The binder covers a patch of a Bacteroidota SPOR domain-containing protein where a helix with exposed hydrophobic side chains leads through a polar loop into a strand. The starting design, a minibinder of 91 residues, meets this surface mainly with its second strand and first helix.

Target sequence: MLLDAMATGALEGELAYKAKLDSLVAKFPTTPEGQRAAEITDFLRKEKPEIRIAEDTRIAEEIYIADTLQPHYVIIIASNPNANMNQMVFDIINHNLDQYPDRSYRTEGAAIDAGYLLITVGPFEKTADAVAWYRSFNPEQVVREAATAGLTVYLISRDNLQQFREDKNTDRYAIFHSKAYPNLR

Starting binder sequence: MFVFMFIVNELPDGSFLVQTIGVDPSDEERLREKLERLRKKGKNYFYLTIYADRENAEKAAKKVLRFFEQGGSEDSEEVREAIAEIRELAR

The two are predicted to dock like this:
């Protein structure tokens, strides 16, 4: 009990400290003090996973909105930015022709400045259709060299996809996704 | 050589889906064979292929996007006209 309370208090103190440093970075990003604060906040996130997770959870709750009623997409993120995007897009189009020949699902790919590839499939006018596609899609069976590409698959609403293109942080979206779509697999 | 494939299929509501992709030639052949099999099953698919070097393929891609942005993508007559114009641009 006491050790748990002390550990919780230490985490809360570090989060508050980091929040003050982040404010300093936002106000004075080009000063020596701001650059030093940025180094410290980067170190805290890198070295303390509990800080990173807590911060990203808070941010994800602020910027993403659970809404199962709007059109959805499936996004496929390749962590290897050197993967063959055109080949992956082709393999997914080929899969859709086999499995969904009467559907209007577009497949598009783009390289993201944060260092990954983003492939979108959709729109799915009904969330249930996006879920069905998500559940039926096995990257290792559909995409050549899927293991080398490092693929992760998520559901996303239309509005959240627009927000994700601005945020670009895949770890934050992963946190949101796990809470918003808890019974997918 | 860079290959553009434009895949057009008619949906049950009478609208058209148009998808474009730059692919290597072996992927084009496999997809062409698949589209022919789907047509034998009664699906309305057709496609256009542009064989060009990278510079000309990129020019064609920009013109393809412009044609569909001008209203060709959801109408069967507009789609056919856009495809014909793309073929002329690839020369």
């Amino acid at each position: 009990m006491l050790l748990d309370a002390m550990a919780t208090g230490a985490l809360e103190g570090e989060l508050a400290y980091k929040a003050k440093l982040d404010s300093l970075v936002a106000k004075f990003p080009t000063t020596p003090e701001g650059q030093r604060a940025a180094e410290i906040t980067d170190f805290l996130r890198k070295e303390k996973p509990e800080i990173r997770i807590a911060e990203d959870t808070r941010i994800a709750e602020e910027i993403y909105i659970a809404d199962t009623l709007q059109p959805h997409y499936v996004i496929i993120i390749a962590s290897n930015p050197n993967a063959n995007m055109n080949q992956m897009v082709f393999d997914i189009i080929n899969h859709n022709l086999d499995q969904y020949p009467d559907r209007s699902y577009r497949t598009e790919g783009a390289a993201i400045d944060a260092g990954y590839l983003l492939i979108t499939v959709g729109p799915f006018e009904k969330t249930a259709d996006a879920v069905a596609w998500y559940r039926s899609f096995n990257p290792e069976q559909v995409v050549r060299e899927a293991a080398t590409a490092g693929l992760t698959v998520y559901l996303i609403s239309r509005d959240n996809l627009q927000q994700f293109r601005e945020d670009k942080n895949t770890d934050r979206y992963a946190i949101f996704h796990s809470k918003a779509y808890p019974n997918l697999r | 050589m860079f290959v553009f494939m434009f895949i057009v299929n008619e949906l049950p509501d009478g609208s058209f889906l148009v998808q474009t992709i730059g692919v290597d030639p072996s992927d084009e052949e496999r997809l062409r064979e698949k589209l022919e099999r789907l047509r034998k099953k009664g699906k309305n698919y057709f496609y256009l292929t542009i064989y060009a070097d990278r510079e000309n393929a990129e020019k064609a891609a920009k013109k393809v996007l412009r044609f569909f942005e001008q209203g060709g993508s959801e109408d069967s007559e507009e789609v056919r006209e856009a495809i014909a114009e793309i073929r002329e641009l690839a020369r």

All structures and binding effects here come from a computer model's assessment of the interface, and none is measured. Each mutant carries substitutions in the incumbent, the best binder so far.

Binder Asn9 grazes target Pro101 and Arg103, Ile21 rests on target Val89 and Phe90, and Arg30 sits near the target's like-charged Arg144. Is the Asn9Gln, Ile21Val, Arg30Ile mutant predicted to lose affinity?

Prediction: No, it gains affinity in the model and becomes the incumbent. Gln9 hydrogen-bonds to the target's Arg103 backbone, Val21 adds target Ile93 to its contacts, and Ile30 lies against target Phe90. Trading charge repulsion for hydrophobic contact plausibly helps, but the credit cannot be divided among the substitutions.

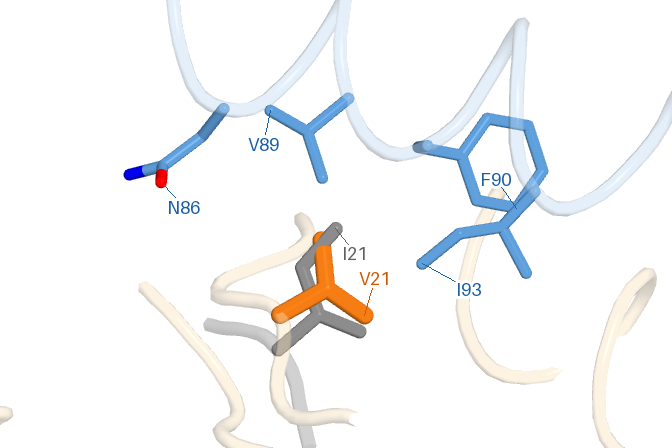
Ile21Val beside target Asn86, Val89, Phe90 and Ile93, with the old side chain gray, the new one orange and target residues blue. Dashes in these pictures mark polar contacts in a single prediction; the text follows the consensus of the predictions, so the two can differ.

Ile7, in the binder's first strand, lightly touches target Ile93, while Lys43, in a loop, forms a salt bridge with target Asp102. Do Ile7Thr and Lys43Pro help or hurt predicted binding?

Prediction: They hurt badly, and the incumbent stays. The model cannot place this mutant reliably, so there are no new contacts to read. A more polar strand residue or proline's constraint on the loop may disturb the fold.

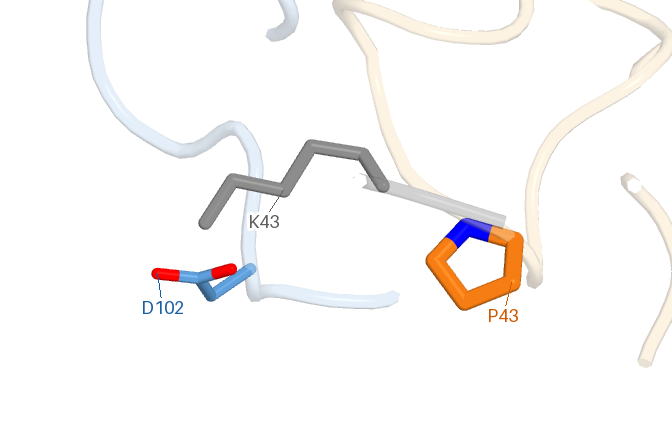
Lys43Pro superimposed on the incumbent's pose, near target Asp102.

Binder Gln19 lies against target Ile93 and Arg106 and hydrogen-bonds to the target's Thr107 backbone. Leu35 and Leu38, on the first helix, cover target Leu97. Where does the model sort Gln19Glu with Leu35Phe and Leu38Asn: stronger binder, weaker binder or no change?

Prediction: A much weaker binder in the model, with no dependable pose, so it is dropped. Glutamate's side chain cannot donate a hydrogen bond as glutamine's can, and bulkier or polar replacements may fit target Leu97 poorly. Any of these could be responsible.

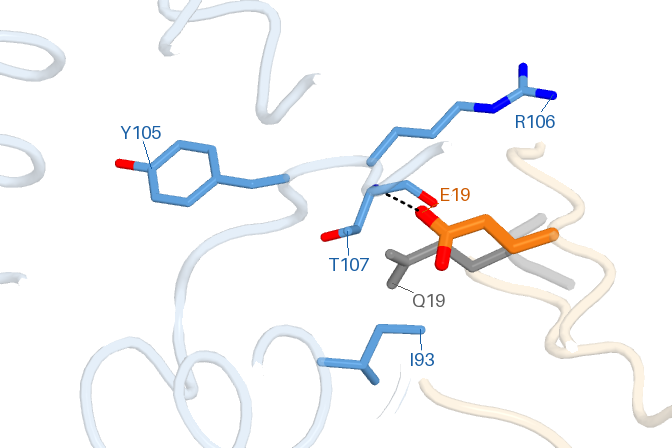
Gln19Glu with target Ile93, Tyr105, Arg106 and Thr107.

Asp27, on the binder's first helix, touches target Phe90 and forms a salt bridge with target Arg144. In the computational model, does Asp27Asn tighten or loosen the complex?

Prediction: It tightens the modelled complex and is carried forward. Asn27 gives up the salt bridge, stays against target Phe90 and hydrogen-bonds to target Gln87. A neutral amide probably suits the edge of this hydrophobic patch better than a charge does.

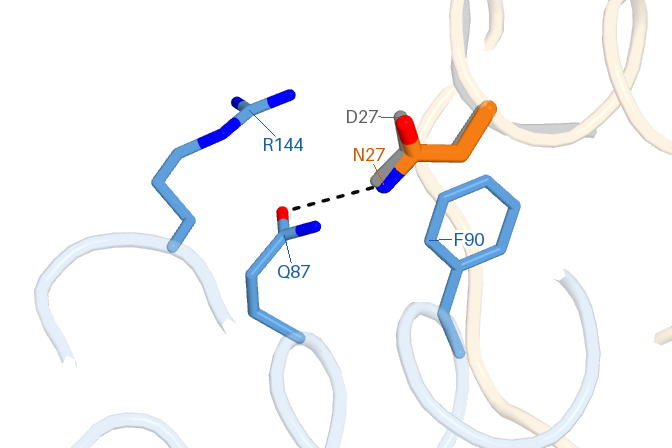
Asp27Asn with target Gln87, Phe90 and Arg144.

Binder Phe2, in the first strand, contacts target Asn86, and Ile30 leans on target Phe90. Is the Phe2Met, Ile30Ala mutant expected to hold on as well as before?

Prediction: No, its computed hold is far poorer, and the incumbent stays. Met2 only brushes target Asn86, and Ala30 has no lasting contact. Contacts gained elsewhere do not compensate. Lost packing is the likely cause, though either position could account for it.

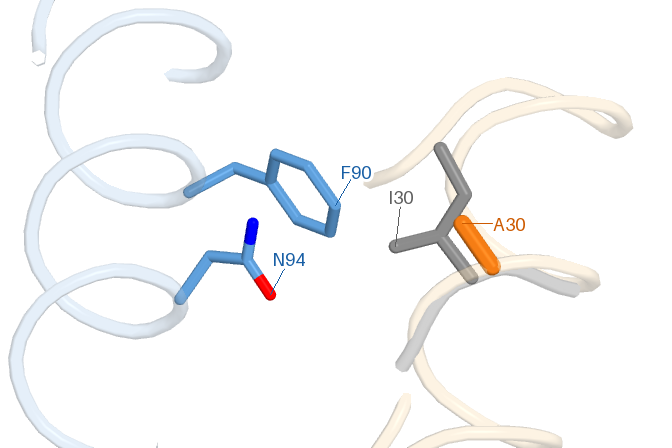
Ile30Ala with target Phe90 and Asn94.

In the binder's second strand, Leu17 rests on target Ser104 and Arg106, while Thr20 makes no consistent contact. Does the Leu17Met, Thr20Tyr mutant lose predicted affinity?

Prediction: No, predicted affinity rises, making this the incumbent. Met17 keeps the same partners, and Tyr20 just reaches target Val89. Flexible methionine may fit better, or tyrosine may support the strand, but the contacts do little to explain the gain.

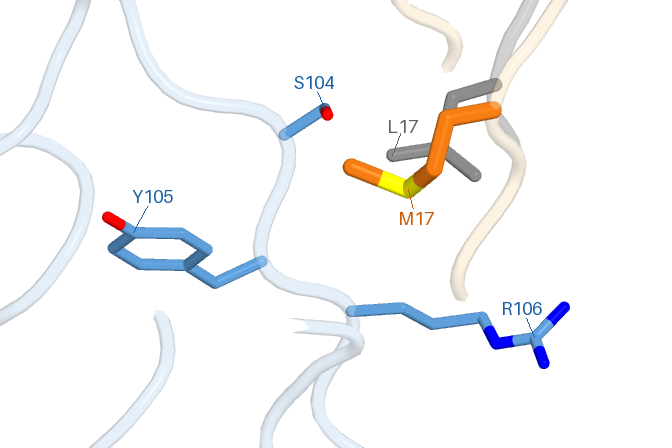
Leu17Met with target Ser104, Tyr105 and Arg106.

Lys34, on the binder's first helix, hydrogen-bonds to target Asn94, lies along target Leu97 and forms a salt bridge with target Asp98. Does Lys34Asp help or hurt in the model?

Prediction: It hurts greatly, so lysine stays. The binder shifts, and Asp34 meets target Phe90 and Arg144 instead. Val21 loses target Ile93, and Asn27 loses its packing against target Phe90. A short acid probably cannot reproduce lysine's reach and is repelled by target Asp98.

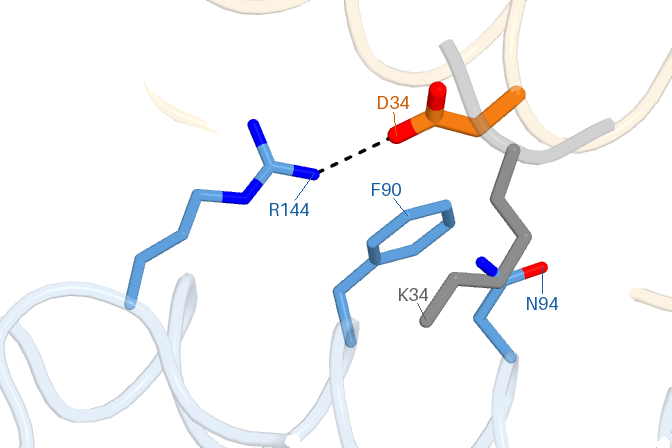
Lys34Asp with target Phe90, Asn94 and Arg144, the old binder superimposed on the new pose.

Val18 and Tyr20, in the binder's second strand, make glancing contact with target Arg106 and Val89, respectively. Which predicted bin fits Val18Ile with Tyr20Asp: stronger binder, weaker binder or no change?

Prediction: A far weaker binder by computation, and it is set aside. No trustworthy pose emerges. Aspartate is generally a poor strand former and would put charge near a hydrophobic surface, making it the likelier culprit, although its effect is not isolated.

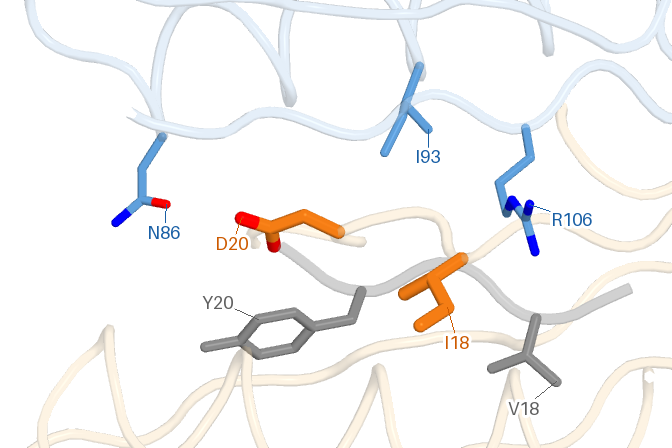
Val18Ile and Tyr20Asp superimposed on the incumbent's pose, with target Asn86, Ile93 and Arg106.

The binder's loop residue Lys43 pairs with target Asp102. Does Lys43Gln tighten or loosen the modelled complex?

Prediction: Neither, and the incumbent stays. Gln43 only skims target Pro101 and Asp102, while binder Leu38 gains contact with that proline. The salt bridge seems dispensable, so its loss alone is unlikely to explain the Ile7Thr, Lys43Pro result.

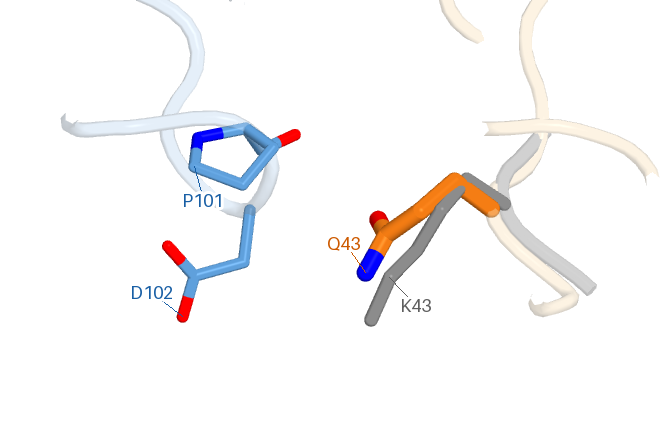
Lys43Gln with target Pro101 and Asp102.

Arg80, on the binder's third helix, has no regular target partner. Is the Arg80Lys mutant expected to hold on as well as before?

Prediction: Yes, about as well in the model, so the incumbent remains. Lys80 also lacks a partner, and keeping the charge at such a site presumably changes little.

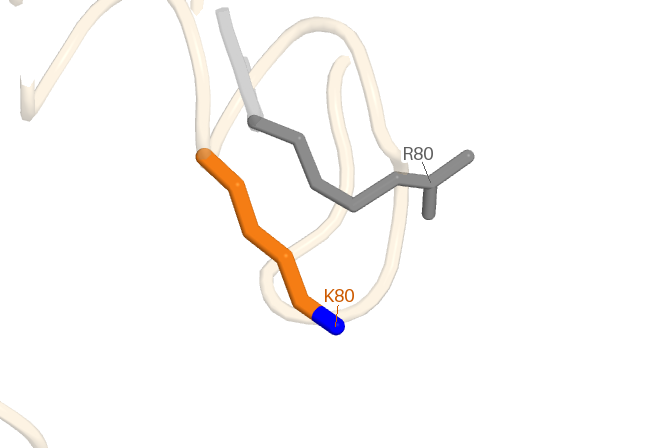
Arg80Lys with the old binder superimposed on the new pose and no target residue close enough to draw.

Neither Phe46, in the binder's third strand, nor Glu77, in its third helix, steadily touches the target. Does the Phe46Trp, Glu77Pro mutant lose computed affinity?

Prediction: No, computed affinity is roughly preserved, and the incumbent stays. Neither new residue engages the target. Binder Leu31 and Tyr45 gain packing against target Asn94 and Pro101, respectively, with no evident benefit.

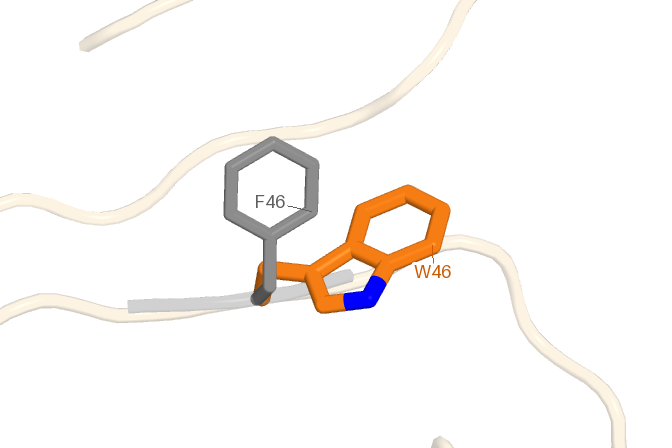
Phe46Trp, with no target residue close enough to draw.

Binder Phe4, in the first strand, and Arg54, in the second helix, also lack stable target contacts. Do Phe4Tyr and Arg54Phe help or hurt predicted binding?

Prediction: Neither, and they are not kept. Binder Tyr45 gains packing against target Pro101, but the new side chains find no partners, which probably explains the similar result.

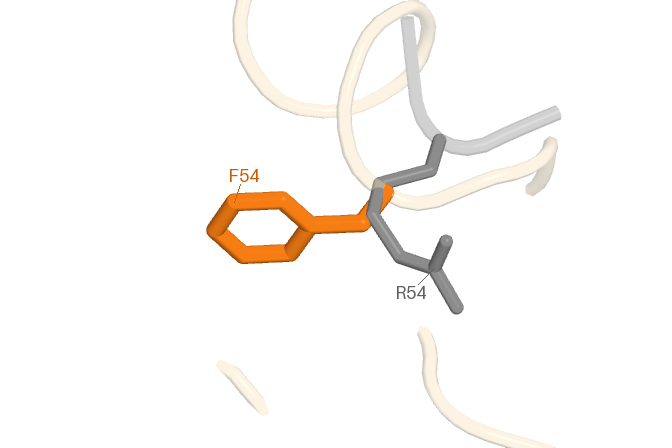
Arg54Phe, with no target residue near enough to show.

Binder Val21 nestles among target Val89, Phe90 and Ile93. Lys34 engages target Asn94, Leu97 and Asp98, and Leu38 also touches that leucine. How does the model sort Val21Gln with Lys34Leu and Leu38Met: stronger binder, weaker binder or no change?

Prediction: A much weaker predicted binder, which cannot be placed with confidence and is discarded. Gln21 would bring a polar group into the hydrophobic patch, and Leu34 cannot make lysine's polar interactions. Both are plausible causes, and Met38 may contribute.

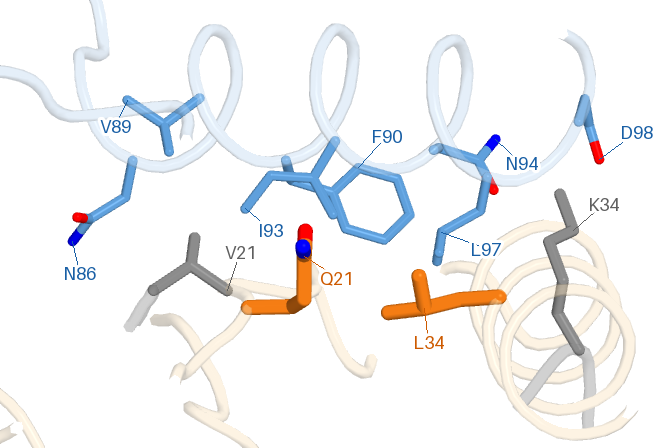
Val21Gln and Lys34Leu superimposed on the incumbent's pose, with target Val89, Phe90, Ile93, Asn94, Leu97 and Asp98.

Lys41, on the binder's first helix, has no persistent target contact, and neither does Arg54. In the model, do Lys41Gln and Arg54Phe tighten or loosen the complex?

Prediction: Neither; the modelled complex is about as tight, and the incumbent remains. Gln41 and Phe54 do not engage the target, so there is apparently little to gain or lose.

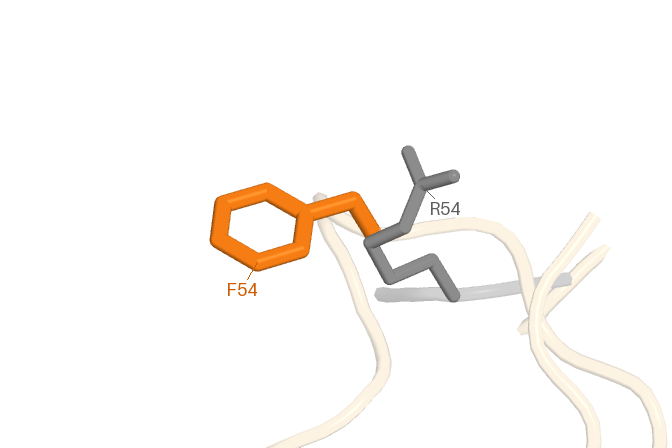
Arg54Phe in this mutant, with no target residue within drawing range.

Binder Tyr51, in the third strand, and Arg54 and Leu65, in the second helix, all lack steady target partners. Is the Tyr51Lys, Arg54Gln, Leu65Lys mutant expected to hold on as well as before?

Prediction: Yes, and even better in the model, so it becomes the incumbent. Gln54 grazes target Asn86, neither lysine finds a partner, and binder Glu58 comes near the target's like-charged Glu108. These contacts do not explain the improvement.

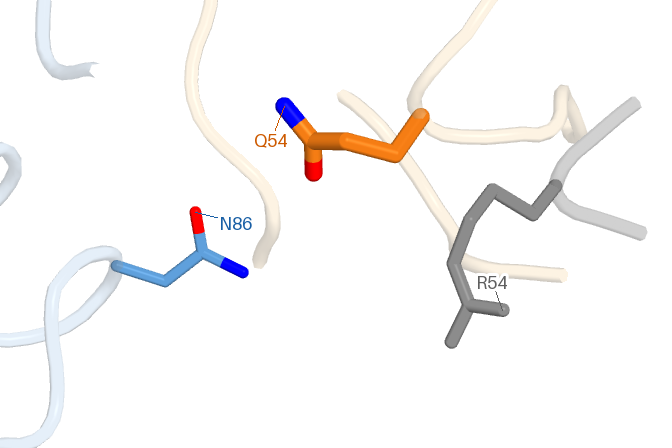
Arg54Gln near target Asn86, the old binder superimposed on the new pose.

Binder Gln54 now brushes target Asn86, while binder Arg87, on the third helix, makes no sustained contact. Does the Gln54Phe, Arg87Glu mutant lose predicted affinity?

Prediction: No, predicted affinity is about the same, and the incumbent stays. Phe54 settles against target Met85, Glu87 has no partner, and binder Val21 loses contact with target Asn86. The gain and loss may offset each other.

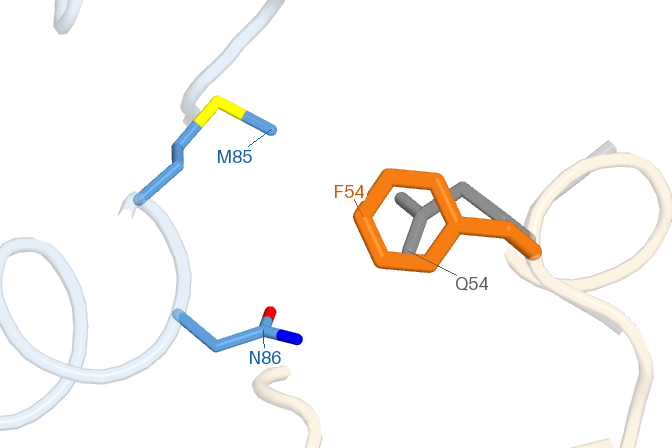
Gln54Phe with target Met85 and Asn86.

The best design overall carries Asn9Gln, Leu17Met, Thr20Tyr, Ile21Val, Asp27Asn, Arg30Ile, Tyr51Lys, Arg54Gln and Leu65Lys. It is predicted to bind far better than the start, with a confidently modelled interface.

Final binder sequence: MFVFMFIVQELPDGSFMVQYVGVDPSNEEILREKLERLRKKGKNYFYLTIKADQENAEKAAKKVKRFFEQGGSEDSEEVREAIAEIRELAR

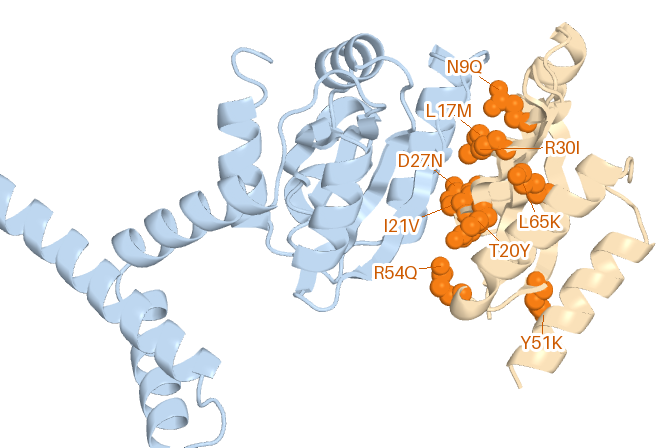
The final complex, with the target pale blue, the binder pale orange and side chains that differ from the start as orange spheres.

The predictions favor hydrophobic cover for the target's helix: binder Val21 against target Val89, Phe90 and Ile93, Ile30 and Leu31 against target Phe90, and Leu35, Leu38 and Tyr45 around target Leu97. Single substitutions give the clearest evidence for the polar residues alongside. Neutral Asn27, bonded to target Gln87, is preferred to aspartate, and long, positive Lys34, reaching target Asn94 and Asp98, is strongly preferred to it.

Along the target's loop and strand, the favored design hydrogen-bonds to backbone, pairing binder Gln9, Val18, Gln19 and Tyr45 with target Arg103, Arg106, Thr107 and Pro101, respectively, while Met17 covers target Ser104 and Arg106. Binder position 43 accepts lysine or glutamine, and most substitutions away from the interface change little.

The predictions argue against an acid at binder position 34. With less certainty, because the substitutions come in groups, they also disfavor acids at 19 and 20, polar side chains at 7, 21 and 38, a very small side chain at 30, and proline at 43.